The target is a type II toxin-antitoxin system RelE/ParE family toxin from Chloroflexota, or possibly one domain of it.

Target sequence: MPTYEVLLRRRAEKQLDRVPYADHLRIVQALLALQDEPRPAGCRKLFDAIYRIRVGAYRIVYKVDDEKKQVVVGKIARRREDTYKGIGGLFQ

Starting nanobody, numbered sequentially along the chain: DVQLQASGGGSVQAGGSLRLSCVASQNIDRFLFMGWYRQVPGSQRERVALIARDYTQYAGSVEGRFTISRDNAKNSIYLQMNNLKPEDSAVYYCRATRRGSYWGQGTQVTVSS

Every structure here is a model, and every gain, loss or tie was computed rather than measured.

The first step changed the nanobody's alanine 52 to lysine in CDR2 and arginine 99 to tryptophan in CDR3. The predicted effect was negative, and the starting design remained the current lead. Ala52 had grazed the target's Val28, while Arg99 had formed a salt bridge with its Glu13 despite lying against the positively charged Arg10. The variant had no reliable pose, but burying a charge and losing a salt bridge were both plausible costs.

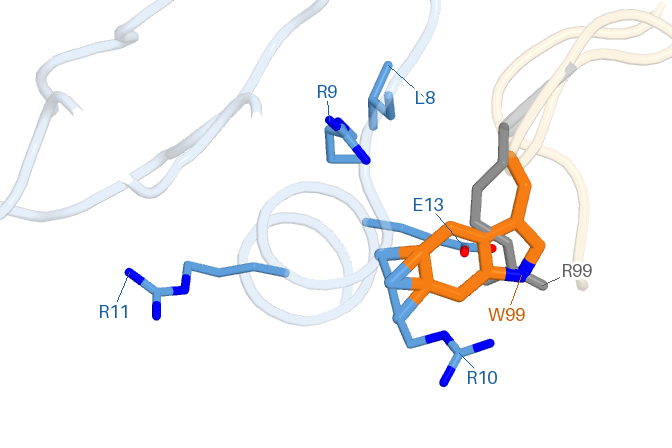
Arginine 99 to tryptophan near the target's Arg10 and Glu13, with the old side chain gray, the new one orange and target residues blue. Only one of the repeated predictions is pictured each time, with dashes for its possible hydrogen bonds; only those that persist from model to model count as bonds in the text.

Arginine 53 to lysine in CDR2, paired with arginine 99 to asparagine, scored below the current lead. Arg53 had rested against the target's His24. Lysine preserved the charge there, whereas short, neutral asparagine could not reproduce the salt bridge to Glu13. With no dependable model of the complex, neither substitution could be singled out.

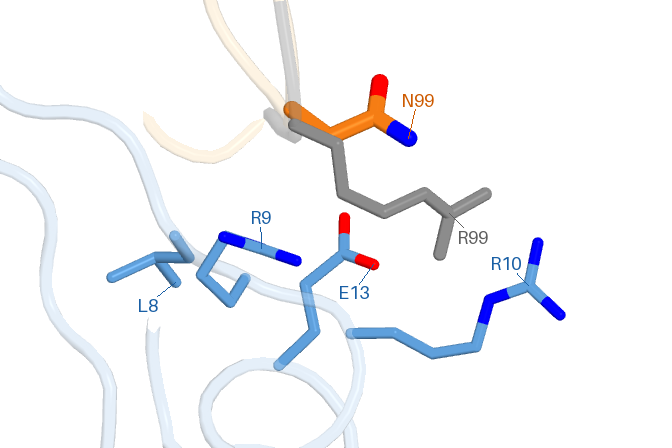
Arginine 99 to asparagine, with the target's Arg9, Arg10 and Glu13.

Next came leucine 50 to isoleucine in CDR2 and glycine 100 to leucine in CDR3, which scored level with the current lead and were not kept. Ile50 sat more snugly against the target's Leu32, and the binder's Arg53 gained a hydrogen bond to His24. Leu100 only skimmed the target's Leu7, as glycine had, so its added bulk found little use.

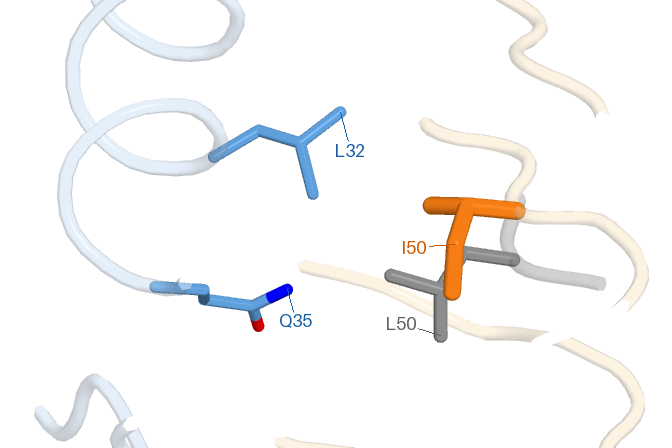
Leucine 50 to isoleucine beside the target's Leu32 and Gln35.

Changing phenylalanine 33 to asparagine in CDR1 and arginine 99 to glutamate gave a predicted loss. Phe33 had lain against Leu31, Leu32 and Gln35 on a target helix, a largely greasy patch ill suited to a small polar group. Glutamate might have complemented the target's Arg10 but repelled its Glu13. No trustworthy pose emerged to test either idea.

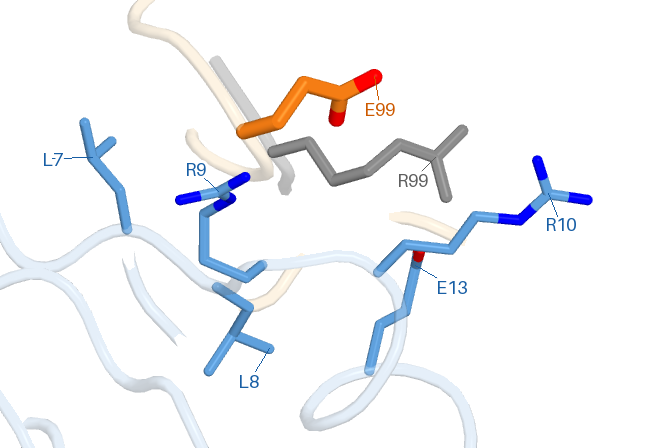
Arginine 99 to glutamate near the target's Arg10 and Glu13.

Arginine 53 to tyrosine with arginine 98 to glutamine underperformed in silico. In CDR3, Arg98 had made a backbone-to-backbone hydrogen bond with the target's Leu8 and a salt bridge with Glu13. The pair removed positive charge both there and beside His24, but the variant's placement was too uncertain to show what mattered.

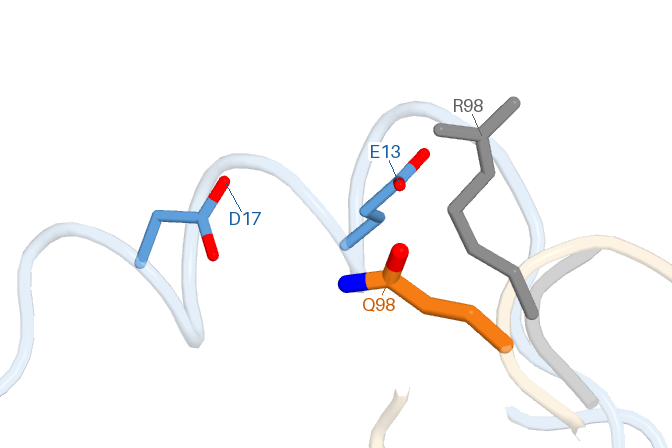
Arginine 98 to glutamine, with the target's Glu13 and Asp17.

Phenylalanine 33 to valine and aspartate 54 to leucine also scored below the current lead. Valine offered less reach toward the target's Leu31 and Leu32, and leucine could not supply the hydrogen bond that Asp54 in CDR2 had made to the target's Tyr21. Either may have hurt, as the modelled complex was again unreliable.

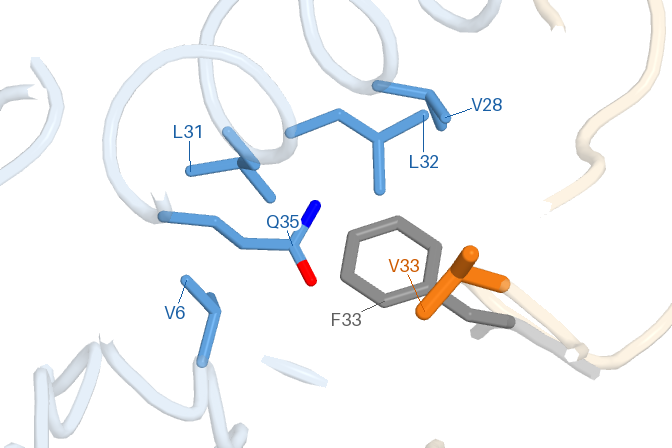
Phenylalanine 33 to valine facing the target's Leu31, Leu32 and Gln35.

The following step combined arginine 95 to lysine and arginine 98 to methionine, both in CDR3. The predicted effect was neutral, leaving the current lead in place. Lys95 maintained the salt bridge to the target's Glu5. Met98 gave up the links to Leu8's backbone and Glu13, merely brushing Leu7 and Leu8, and the binder's Phe33 slipped off Gln35. Arginine at 98 therefore seemed dispensable.

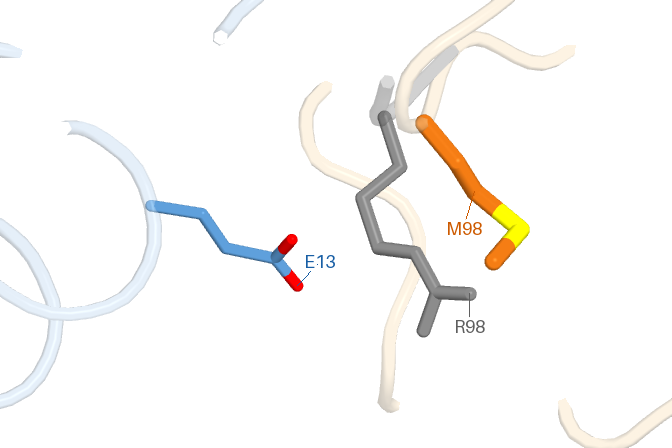
Arginine 98 to methionine near the target's Glu13.

Alanine 52 to valine, together with threonine 97 to serine in CDR3, made no clear predicted difference and was set aside. Val52 pressed on the target's Val28, while Ser97 exchanged packing on Leu7 for a hydrogen bond to the backbone of Val6. The binder's Tyr55 reached Leu25, but CDR1 lost some contact with Leu31 and Gln35, so the changes may have cancelled.

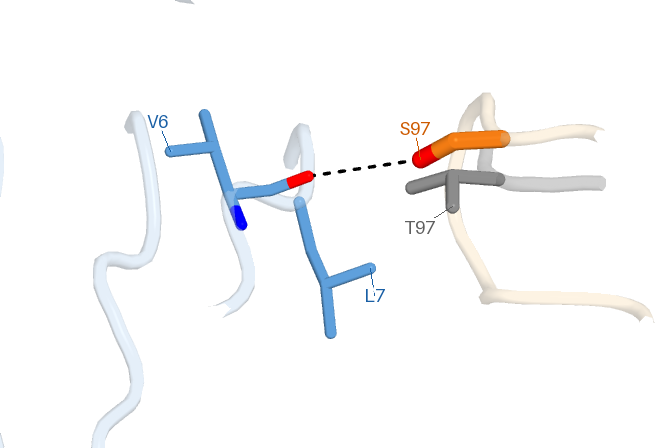
Threonine 97 to serine beside the target's Val6 and Leu7.

In CDR1, leucine 32 to glycine and phenylalanine 33 to leucine produced a large predicted loss. The binder's Leu32 had nestled against the target's Leu8 and Leu31, bridging a strand and a helix. Glycine has no side chain to fill that space and makes a loop more flexible. That made it a likely culprit, although the substitutions came together and yielded no credible pose.

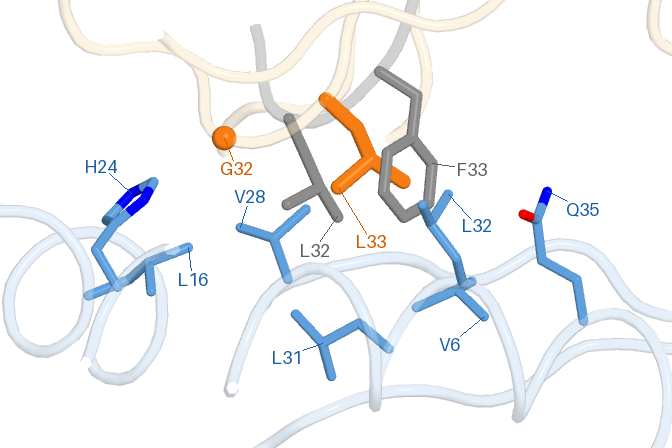
Leucine 32 to glycine and phenylalanine 33 to leucine, with the target's Val28, Leu31 and Leu32.

Arginine 98 to leucine plus arginine 99 to methionine underperformed the current lead in silico. Both arginines had paired with the target's Glu13, and their hydrophobic replacements left that acid without a charged partner in this loop. This was a possible explanation only, since the binder could not be placed with confidence.

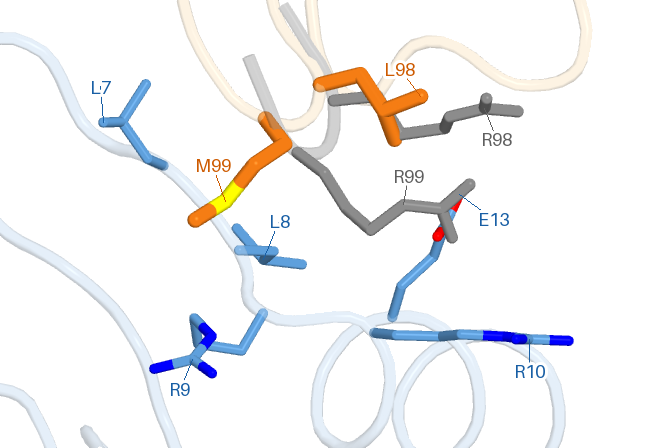
Arginine 98 to leucine and arginine 99 to methionine near the target's Arg10 and Glu13.

Tyrosine 55 to valine in CDR2 and arginine 98 to serine gave a predicted gain, and this variant became the current lead. Val55 kept tyrosine's contacts with the target's Gln29 and Leu32 and added Val28, suggesting that a compact, branched side chain suited the helix surface. Ser98 dropped the salt bridge to Glu13 but retained the main-chain hydrogen bond with Leu8. Either substitution could have driven the gain.

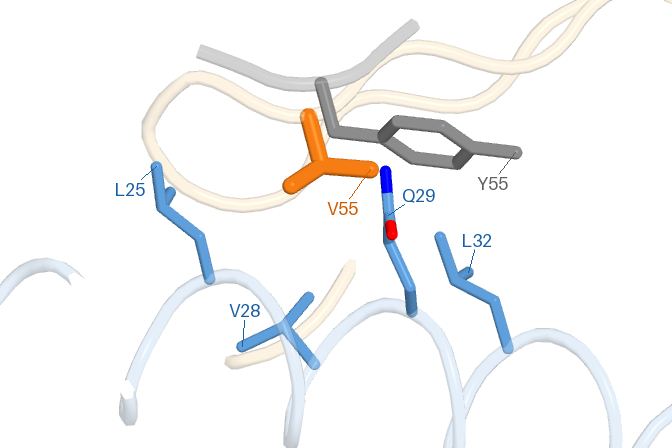
Tyrosine 55 to valine against the target's Val28, Gln29 and Leu32.

From there, serine 98 to tryptophan and glycine 100 to tryptophan had a negative predicted effect and were dropped. Trp98 still bonded to the backbone of the target's Leu8, and Trp100 hardly met Leu7. The bulky rings bought no new packing, though the contacts themselves did not explain the loss.

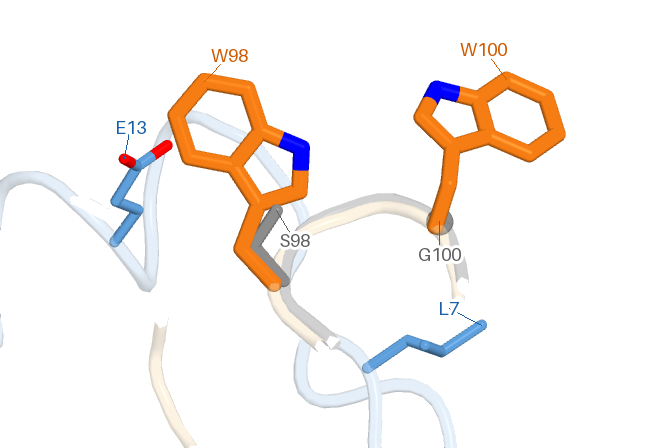
Serine 98 to tryptophan and glycine 100 to tryptophan, with the target's Leu7 and Glu13.

Arginine 95 to aspartate with arginine 99 to tyrosine scored far below the current lead. Arg95 had formed a salt bridge with the target's Glu5, so aspartate probably turned attraction into repulsion, consistent with lysine having been tolerated. Tyrosine also replaced the arginine lying against the target's Arg10, and without a convincing pose the effects could not be separated.

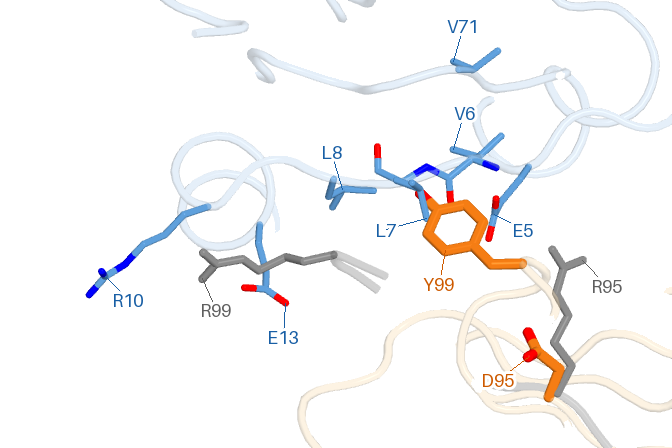
Arginine 95 to aspartate and arginine 99 to tyrosine, laid onto the earlier design's pose near the target's Glu5, Arg10 and Glu13.

Leucine 32 to methionine and phenylalanine 33 to tyrosine tied with the current lead in silico and were not adopted. Met32 covered the target's Leu8 and Leu31 just as leucine had. Tyr33 held on to the target's Leu32 but let go of Val6, Leu31 and Gln35, hinting that broad contact from position 33 was not essential.

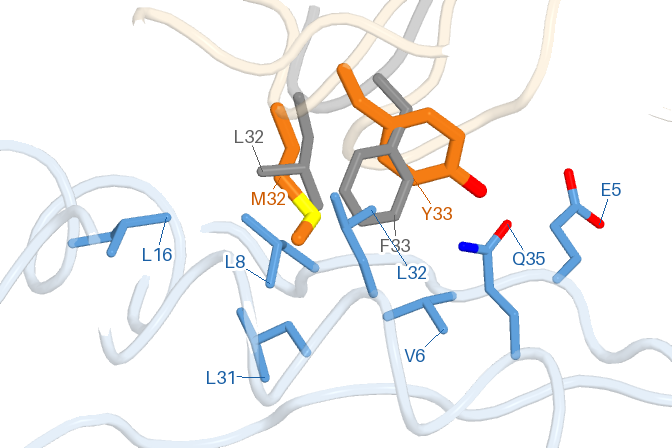
Leucine 32 to methionine and phenylalanine 33 to tyrosine, with the target's Leu8, Leu31 and Leu32.

Leucine 32 to tyrosine, alongside leucine 50 to methionine, outperformed the current lead in silico and replaced it. Tyr32 stayed on the target's Leu8, traded Leu31 for Leu16 and hydrogen-bonded to His24, while Met50 loosened its contact with the target's Leu32. Elsewhere, the binder's Phe33 reached Leu8, framework Arg47 met Gln35, and Val55 shifted from Gln29 to Leu25. Tyrosine's mix of greasy ring and polar tip may have helped, but it was not tested alone.

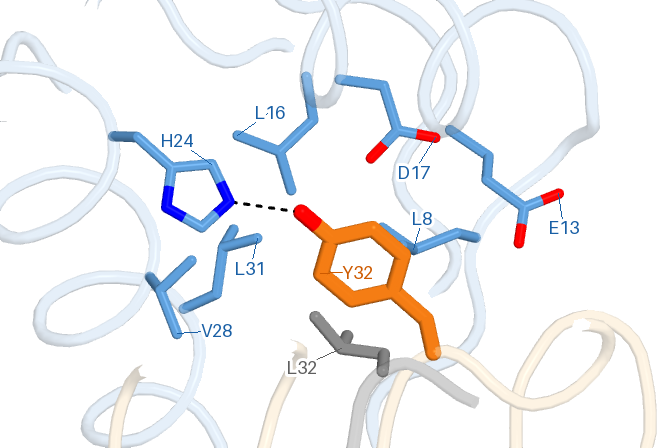
Leucine 32 to tyrosine among the target's Leu8, Leu16, His24 and Leu31.

Tyrosine 32 to phenylalanine and phenylalanine 33 to tryptophan brought a large predicted loss, so the current lead stood. Phe32 added packing on the target's Val28 and Leu31 but lacked the hydroxyl that had bonded to His24, which the binder's Arg53 now engaged. Trp33 traded the target's Leu8 for Gln35, and the binder's Arg47 lost Gln35. Contacts remained plentiful, so the missing hydroxyl or crowding by tryptophan could only be suspected.

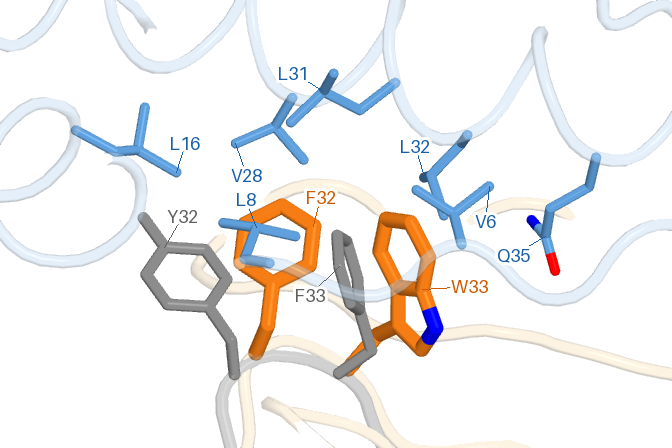
Tyrosine 32 to phenylalanine and phenylalanine 33 to tryptophan, with the target's Leu8, Val28, Leu31 and Leu32.

Phenylalanine 33 to leucine, with glutamine 57 to arginine in CDR2, scored far above the current lead and took its place. Leu33 retained only the contact with the target's Leu32, which Arg57 also touched, as glutamine had. The binder's Tyr32 switched its hydrogen bond from His24 to the backbone of Val6, and Arg47 gained a hydrogen bond to Gln35 and packing on Thr3, although Arg53 lost a salt bridge to Asp17. The smaller leucine may have let its neighbors settle, but Arg57 could also have contributed. Leu33's earlier poor showing had come beside glycine rather than tyrosine.

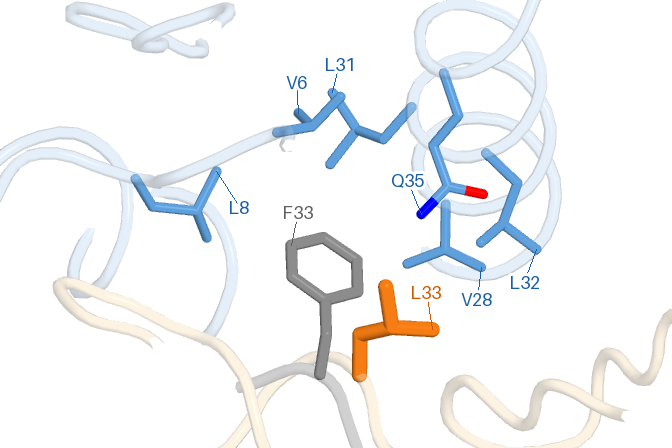
Phenylalanine 33 to leucine, with the target's Val6, Leu8, Leu31 and Leu32.

That design was the best overall, scoring far above the start with a confidently modelled interface. It carried the substitutions to Tyr32, Leu33, Met50, Val55, Arg57 and Ser98.

Final sequence: DVQLQASGGGSVQAGGSLRLSCVASQNIDRFYLMGWYRQVPGSQRERVAMIARDVTRYAGSVEGRFTISRDNAKNSIYLQMNNLKPEDSAVYYCRATSRGSYWGQGTQVTVSS

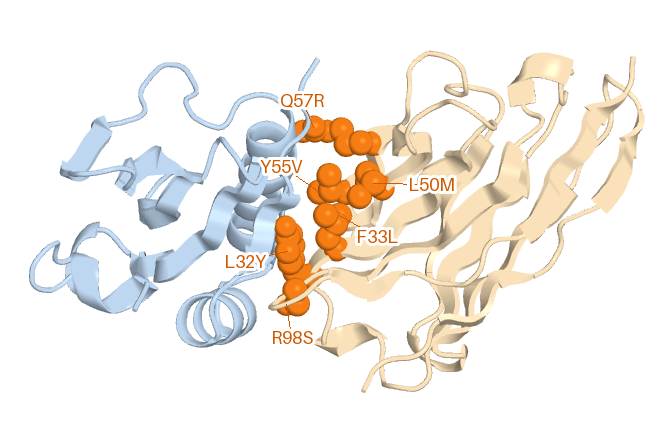
The final complex, with the target pale blue, the binder pale orange and side chains that differ from the start as orange spheres.

For this target, the predictions favor a hydrophobic center with well-matched polar edges. At binder position 32 they favor tyrosine, covering the target's Val6, Leu8 and Leu31 while making a hydrogen bond, with a moderately sized leucine beside it at 33. Compact residues at 52 and 55 suit the helix around the target's Leu25 and Val28, and Arg57 joins Leu33 against the target's Leu32.

Around that center, they favor a positive charge at binder position 95 and Ser101's hydroxyl for the target's Glu5, Arg47 for its Gln35 and Asp36, and Arg53 and Asp54 by its His24 and Tyr21. Serine suffices at 98, bonding to the target's Leu8 backbone and Glu13. Arg99 appears worth keeping despite the nearby target Arg10, since every variant replacing it scored lower, though always with a second substitution.

The things to avoid, all inferred from paired substitutions, are an acid at binder position 95, glycine at 32, phenylalanine at 32 beside tryptophan at 33, and tryptophans at 98 and 100. Extra bulk and extra contacts did not reliably improve predicted binding.